# Swapping residues in a nanobody against UPF0235 protein THEYE_A0407

The target, UPF0235 protein THEYE_A0407: MEIPLSKDKDGYLLKVLVKTGAKITGIGGIEGNTLKLRLAAQPHDGLANKELIEMLSEILNIPKSRIEIIKGKTSKHKIIKLKGELV

The starting nanobody, numbered sequentially along its chain: QVQLQESGGGLVQAGGSLRLSCAVSGSIESFTDGGWYRQAPGKQREFVASIKDDDRIKYRDSVKGRFTISRDNAKNTVYLQMNSLKPEDTAVYYCNALIEGQDEPGFVFLYWGQGTQVTVSS

This is the structural model for those sequences.
């Protein structure tokens, strides 16, 4: 059990909780249908958001262009739109 | 707890066949979409085939006509029949699936298997 998703128009929504400045990056677990992620980047100049999108692209095996932060760009609590099909 | 388990990998000569299975274990409401991906050493994981809950099927162009994806919903299993295998098909093959949980309406869960090695010798 790795990634909880809710269905949305033309894709899926993913709730994430981000911890920046982590020494160990990757999936930090799942809590209440929220995927916890650890990022190395500090939370400034969009670097954490860029790393988040790169990490999700690798985890989900989809191009970065299909991944959009639709809410919480400046918050640790984010909603991610995943466009199209995941399987 | 839900797990995906691949089986059926192995060593085969070029031109040969293998059948991969991906069984979903654990307590689930339904198995909707299933897919196969592969990763050769030093390369990114790539799409191979998928089958949706409405039976729509897609294939990577390089395997079309040689590979066949199917599923058995009674056994919660997805299959990949691989015919006319070539050395370039050598990779670890992973299945993934979208699965509806029994107690979580409106949510689906994306799972990945552990992988099974397919090696095609020339």
């Amino acid at each position: 059990m790795e990634i909880p998703l809710s269905k949305d128009k033309d894709g899926y929504l993913l709730k994430v909780l981000v911890k920046t400045g982590a020494k160990i990056t990757g999936i930090g677990g799942i809590e209440g249908n929220t995927l916890k992620l650890r990022l190395a980047a500090q939370p400034h100049d969009g670097l954490a958001n860029k790393e988040l999108i790169e990490m999700l692209s690798e985890i989900l095996n989809i191009p970065k262009s299909r991944i959009e932060i639709i809410k919480g760009k400046t918050s640790k609590h984010k909603i991610i739109k995943l466009k199209g099909e995941l399987v | 707890q839900v797990q995906l388990q691949e089986s059926g990998g192995g060593l085969v000569q070029a031109g040969g066949s293998l059948r991969l299975s991906c069984a979903v274990s654990g307590s689930i409401e339904s198995f909707t979409d299933g897919g196969w991906y592969r990763q050769a050493p030093g390369k990114q994981r790539e799409f191979v085939a998928s089958i949706k809950d409405d039976d729509r099927i897609k294939y990577r162009d390089s395997v079309k006509g040689r590979f066949t994806i199917s599923r058995d919903n009674a056994k919660n299993t997805v299959y990949l029949q691989m015919n006319s295998l070539k050395p370039e098909d050598t990779a670890v093959y992973y299945c993934n699936a979208l699965i509806e949980g029994q107690d979580e309406p409106g949510f689906v869960f994306l799972y990945w298997g552990q992988g099974t090695q397919v090696t095609v010798s020339s």

Every structure and binding effect here is a computed prediction, not a measurement.

## Trial 1: Y111R

The binder's Y111, in CDR3, grazes target M1 and E2. Does Y111R improve predicted recognition of the target?

Result: No, it worsens, and the starting design remains the running best.

The variant has no reliable modelled pose. Arginine might seem a natural partner for target E2, but the flat aromatic ring may suit this spot better than a flexible, charged chain.

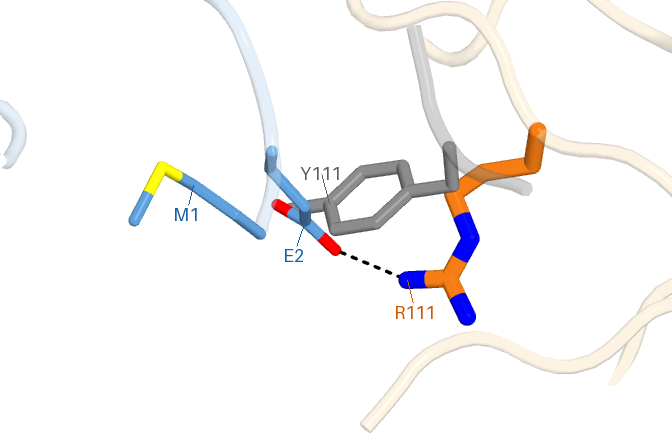
Y111R beside target M1 and E2, with the old side chain gray, the new one orange and target residues blue. The close-ups each come from a single predicted structure, whose polar contacts are dashed; only those that persist from model to model count as bonds in the text.

## Trial 2: L110M

The binder's L110 packs against target I3, and their backbones share a hydrogen bond. Is L110M predicted to be better, worse or a tie?

Result: Worse.

The complex cannot be modelled with confidence. Methionine is also hydrophobic, so leucine's branched shape may be what matters.

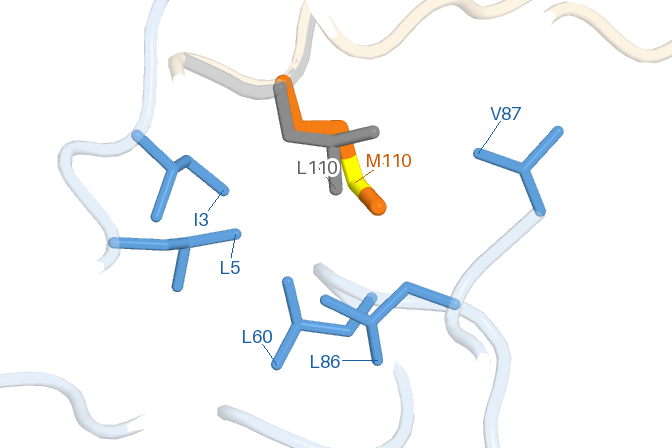
L110M with target I3, L5, L60, L86 and V87.

## Trial 3: N96F and G106D

In the binder's CDR3, N96 rests on target V87, while G106 brushes target L5, S6 and K7. What would you expect N96F with G106D to do to binding strength?

Result: Probably weaken it, according to the prediction.

No dependable pose emerges. A phenyl ring could crowd V87, or the new charge could be unwelcome, but the two effects cannot be separated.

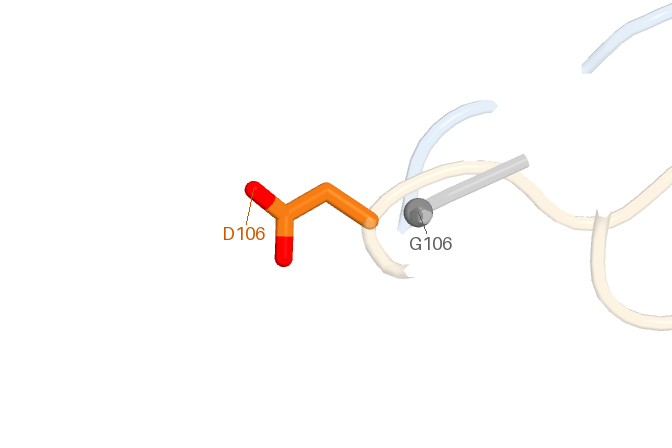
G106D, with no target residue near enough to draw.

## Trial 4: D33V and L110Y

The binder's D33, in CDR1, sits against target V87, and L110 lies along target I3. Is the variant with D33V and L110Y predicted to bind worse?

Result: Yes, worse.

Its placement on the target is uncertain. Tyrosine may be too bulky for leucine's spot, though D33V could also contribute.

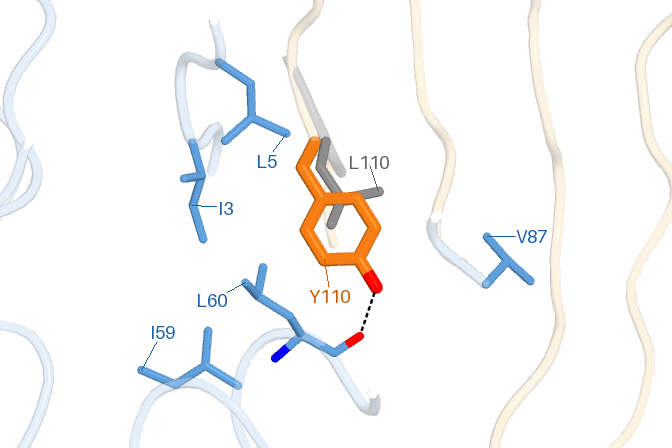
L110Y with target I3, L5, I59, L60 and V87.

## Trial 5: G106N

The binder's G106 makes only glancing contact with target L5, S6 and K7. What does G106N do to predicted affinity?

Result: It raises it, and this variant becomes the running best.

N106 forms a backbone-to-backbone hydrogen bond with target K7, extending the pairing that binder residues 108 and 110 make with target L5 and I3. Elsewhere, binder R45 gains a hydrogen bond to the backbone of target I59, while binder L98 comes off target Y12. Asparagine is less flexible than glycine and may hold the loop in a shape that pairs well.

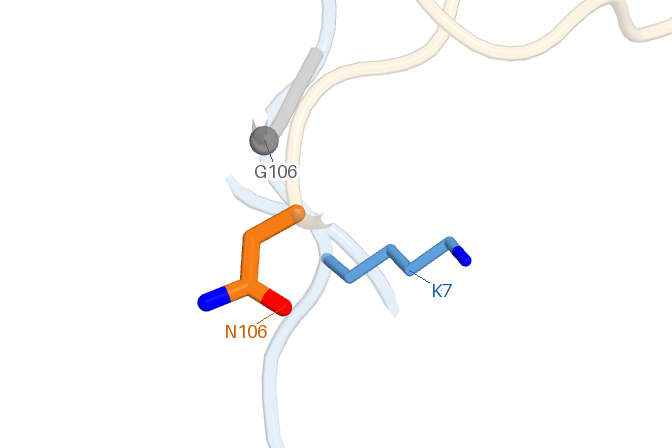
G106N next to target K7.

## Trial 6: V108Q

The binder's V108 pairs its backbone with target L5 and packs against target L5, K7 and Y12. Does V108Q improve predicted recognition?

Result: No, it worsens sharply.

No trustworthy pose is found. A longer, polar side chain probably fits poorly among these residues and may disturb the backbone pairing.

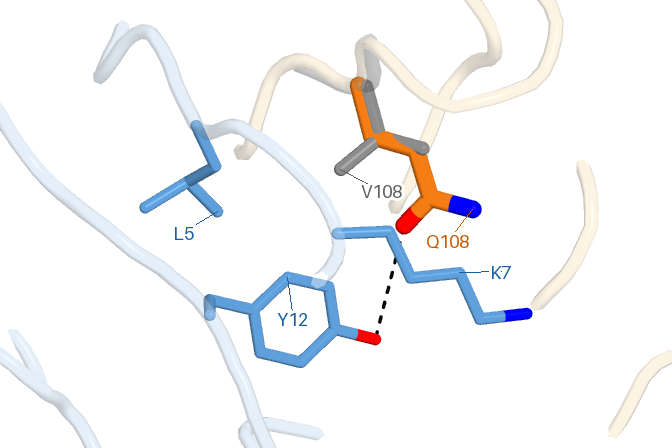
V108Q with target L5, K7 and Y12.

## Trial 7: G35L

The binder's G35, in CDR1, just reaches target V87. Is the prediction for G35L better, worse or a tie?

Result: Worse, by a wide margin.

The modelled binder finds no clear position. Glycine's lack of a side chain may leave room for V87, the target's last residue, and leucine would fill that room.

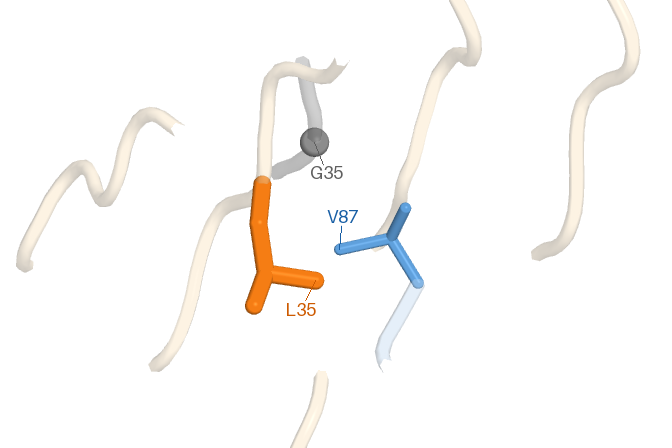
G35L beside target V87.

## Trial 8: N96W and L110I

The binder's N96 contacts target V87, and L110 holds its backbone hydrogen bond with target I3. What should N96W with L110I do to binding strength?

Result: It is predicted to weaken it greatly.

The pose is again unreliable. Tryptophan could crowd V87, but this pair alone cannot show which swap does the harm.

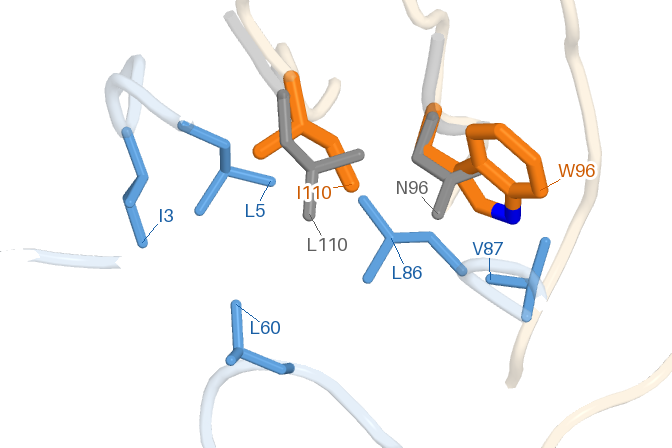
L110I and N96W with target I3, L5, L60, L86 and V87.

## Trial 9: L110I

Here only the binder's L110, the backbone partner of target I3, changes. Is L110I predicted to bind worse?

Result: Yes, far worse.

Even this conservative swap leaves no convincing pose. It is enough to explain trial 8, so the effect of N96W stays unknown. Isoleucine branches closer to the backbone than leucine does, which suggests a site that is particular about shape.

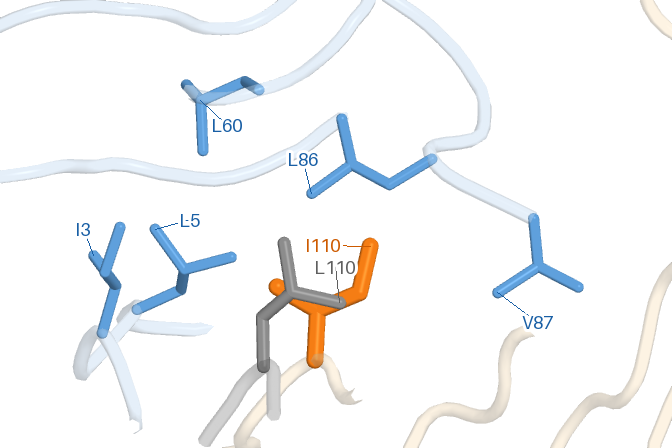
L110I with target I3, L5, L60, L86 and V87.

## Trial 10: F107Y

The binder's F107 lies across target P4, L5, S6 and N33. What does F107Y do to predicted affinity?

Result: It leaves it about unchanged, and the running best keeps F107.

Y107 touches the same residues. The added hydroxyl apparently finds neither a useful partner nor an obstacle.

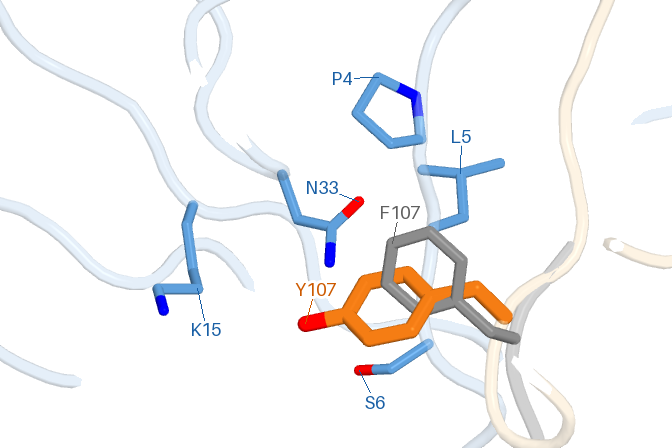
F107Y with target P4, L5, S6, K15 and N33.

## Trial 11: D33A and V108A

The binder's D33 leans on target V87. Its V108 pairs with the backbone of target L5 and packs against target L5, K7 and Y12. Do D33A and V108A together improve predicted recognition?

Result: Yes, it improves, and both swaps join the running best.

A33 still contacts V87, and A108 keeps the backbone bond while giving up valine's packing. Binder L98, E100 and W112 now pack on target Y12, K7 and M1, respectively. Binder Y37 loses a hydrogen bond to the backbone of target L86, and binder L98 and F107 ease off target V87 and L5.

Smaller side chains may let the partners settle differently, and removing a charge beside hydrophobic V87 may help. Neither swap can take the credit alone.

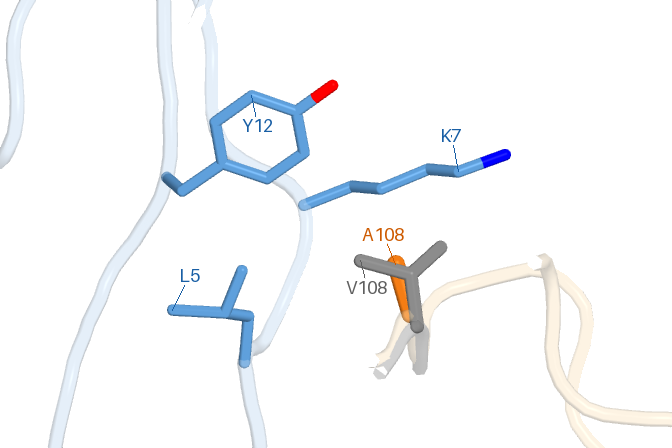
V108A with target L5, K7 and Y12.

## Trial 12: R56L and A108V

The binder's R56, in CDR2, forms a salt bridge with target E85, and A108 pairs with the backbone of target L5. Is R56L with A108V predicted to be better, worse or a tie?

Result: Much worse.

L56 makes no lasting contact with the target. V108 recovers its old packing, but binder R45 loses its hydrogen bonds to the backbone of target E58 and I59, and binder N96 leaves target V87. Valine may shift the binder at the expense of distant contacts, though a cost from L56 cannot be excluded.

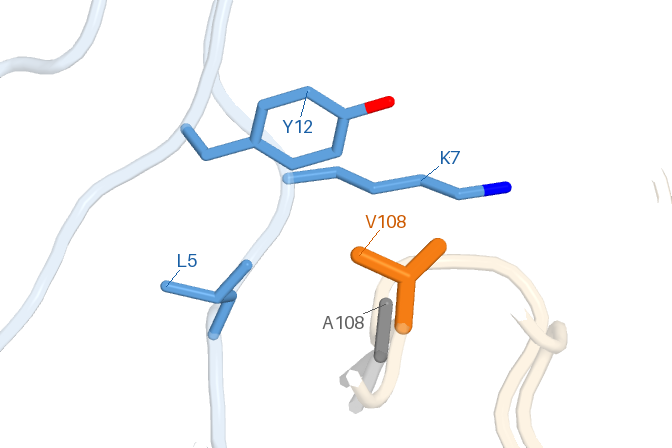
A108V with target L5, K7 and Y12.

## Trial 13: E100Y and N106Q

The binder's E100 packs against target K7 and forms a salt bridge with it, while N106 bonds to the same lysine's backbone. What would you expect E100Y with N106Q to do to binding strength?

Result: The prediction is that it weakens considerably.

Y100 still packs on K7 and Q106 keeps the backbone bond, but the salt bridge is gone. Binder A108 gains contact with target Y12, while binder R45 again lets go of target E58 and I59. Losing the charge pair is a plausible cause, although neither swap is tested alone.

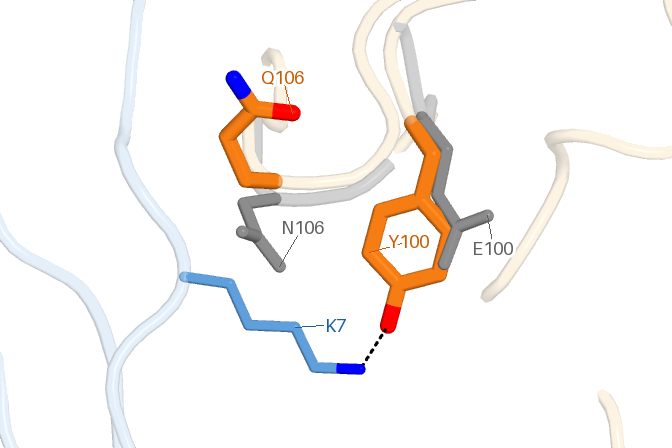
N106Q and E100Y around target K7.

## Trial 14: F109T

The binder's F109 rests against target E2 and P4. Is F109T predicted to bind worse?

Result: No, better, and T109 is carried forward.

T109 only skims target E2, I3 and P4, so extra contact does not explain the gain. Threonine favors extended backbone shapes and may steady the strand between binder residues 108 and 110, which both pair with the target.

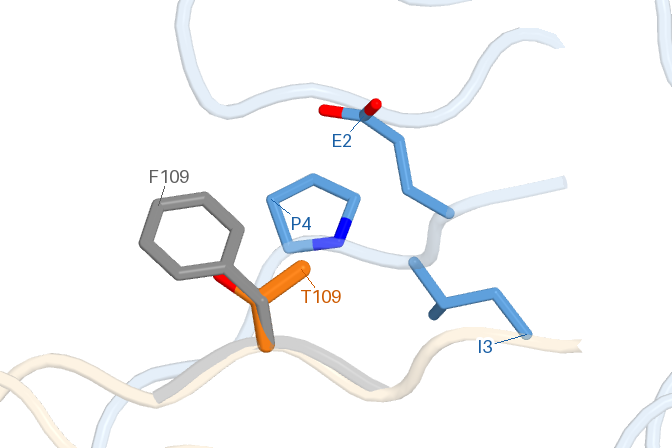
F109T with target E2, I3 and P4.

## Trial 15: D53S and I99L

Neither the binder's D53, in CDR2, nor its I99, in CDR3, touches the target consistently. What do D53S and I99L together do to predicted affinity?

Result: They raise it, and both enter the running best.

S53 and L99 also stay clear of the target, so the contacts offer no explanation. Either swap might act indirectly, through loop shape.

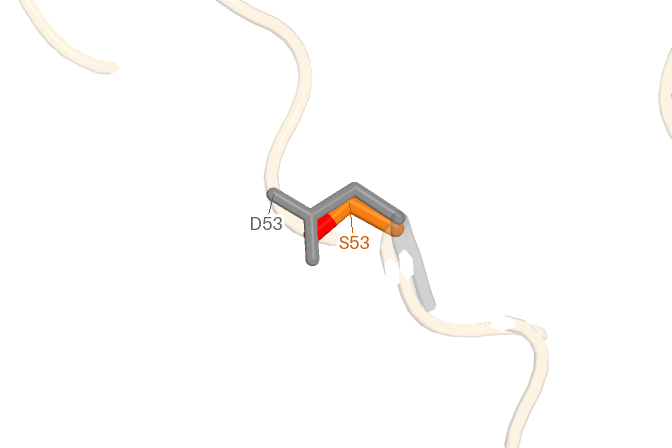
D53S, with no target residue close enough to show.

## Trial 16: G34V

The binder's G34, in CDR1, lightly touches target V87. Does G34V improve predicted recognition?

Result: No, it worsens.

V34 makes only the same faint contact. Binder E100 gains a hydrogen bond to target Y12, and binder K52 stops packing on target E85. Valine adds little to the interface and may strain a backbone shape that glycine adopts easily.

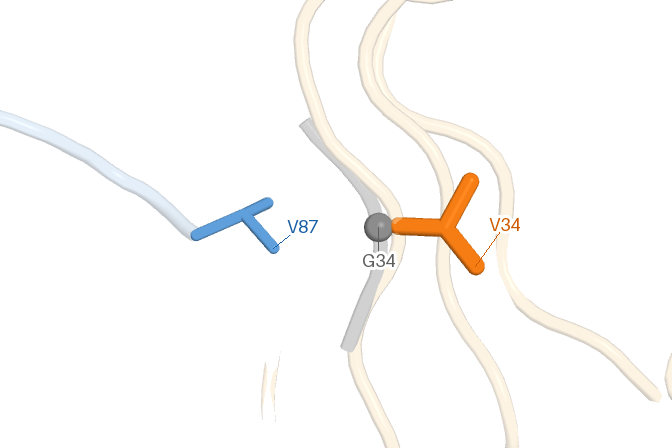
G34V near target V87.

## Trial 17: R56S

The binder's R56 forms a salt bridge with target E85. Is R56S predicted to be better, worse or a tie?

Result: A tie, so R56 stays.

S56 has no stable target contact, and binder K52 loses its hydrogen bond to the backbone of target V87. The salt bridge looks dispensable, perhaps because binder K52 and K58 also pair with E85. That casts more suspicion on A108V in trial 12, though leucine and serine need not behave alike.

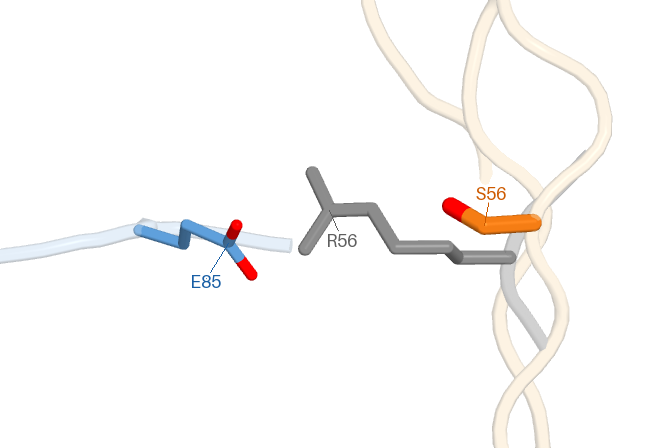
R56S beside target E85.

## Trial 18: G34V and Q102L

The binder's G34 grazes target V87, while Q102, in CDR3, has no regular contact with the target. What should G34V with Q102L do to binding strength?

Result: It is predicted to weaken it.

V34 still only grazes V87, L102 stays off the target, and binder E100 again bonds to target Y12. The outcome matches G34V alone, so valine is the likely cause, with no sign of rescue by Q102L.

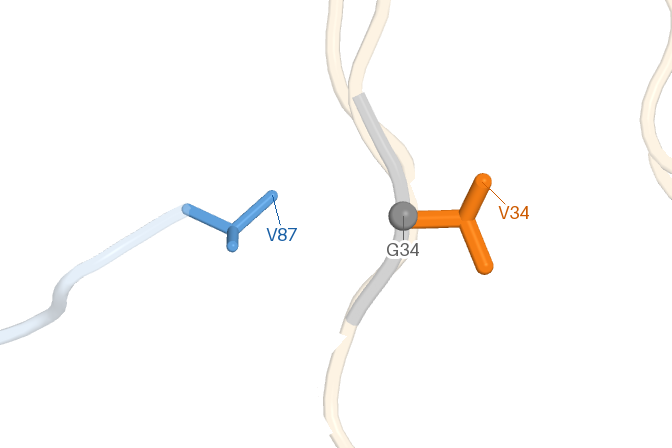
G34V next to target V87.

## Trial 19: F107N

In the running best, the binder's F107 only brushes target L5, S6 and N33. Is F107N predicted to bind worse?

Result: No, about equally, and F107 is kept.

N107 lightly touches L5 and S6. With tyrosine and asparagine both tolerated, this side chain seems to contribute little.

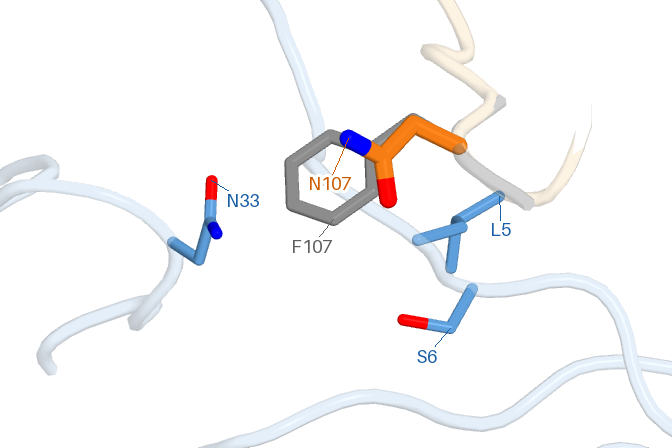
F107N with target L5, S6 and N33.

## What this target wants from a binder

The overall best design comes from trial 15 and carries D33A, D53S, I99L, G106N, V108A and F109T. Its modelled interface is confident, and it is predicted to bind far better than the starting nanobody.

Its sequence: QVQLQESGGGLVQAGGSLRLSCAVSGSIESFTAGGWYRQAPGKQREFVASIKSDDRIKYRDSVKGRFTISRDNAKNTVYLQMNSLKPEDTAVYYCNALLEGQDEPNFATLYWGQGTQVTVSS

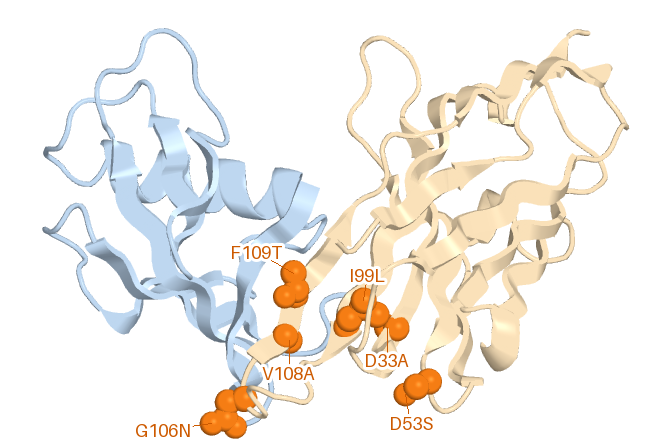
The whole final complex, with the target pale blue, the binder pale orange and side chains that differ from the start as orange spheres.

Above all, the predictions favor backbone pairing with the target's first strand. Binder N106, A108, L110 and W112 hydrogen-bond to target K7, L5, I3 and M1, respectively. The preferred side chains are asparagine over glycine at 106, threonine over phenylalanine at 109, and specifically leucine at 110. Small alanine at 108, introduced together with A33, features in the best design, while 107 is tolerant.

The target's C-terminal V87 sits among binder A33, S50 and N96, and the predictions favor leaving it room, with glycines at binder 34 and 35. Complementary charges complete the interface: binder K52, K58 and the apparently dispensable R56 meet target E85, and binder E100 meets target K7. In the framework, R45 bonds to the backbone of target E58 and I59, contacts lost in two of the large setbacks.

The predictions argue against added bulk at binder 34 and 35, glutamine at 108, methionine or isoleucine at 110, and arginine at 111. Aromatics at 96, 100 or 110 also look risky, though they appear only in paired swaps.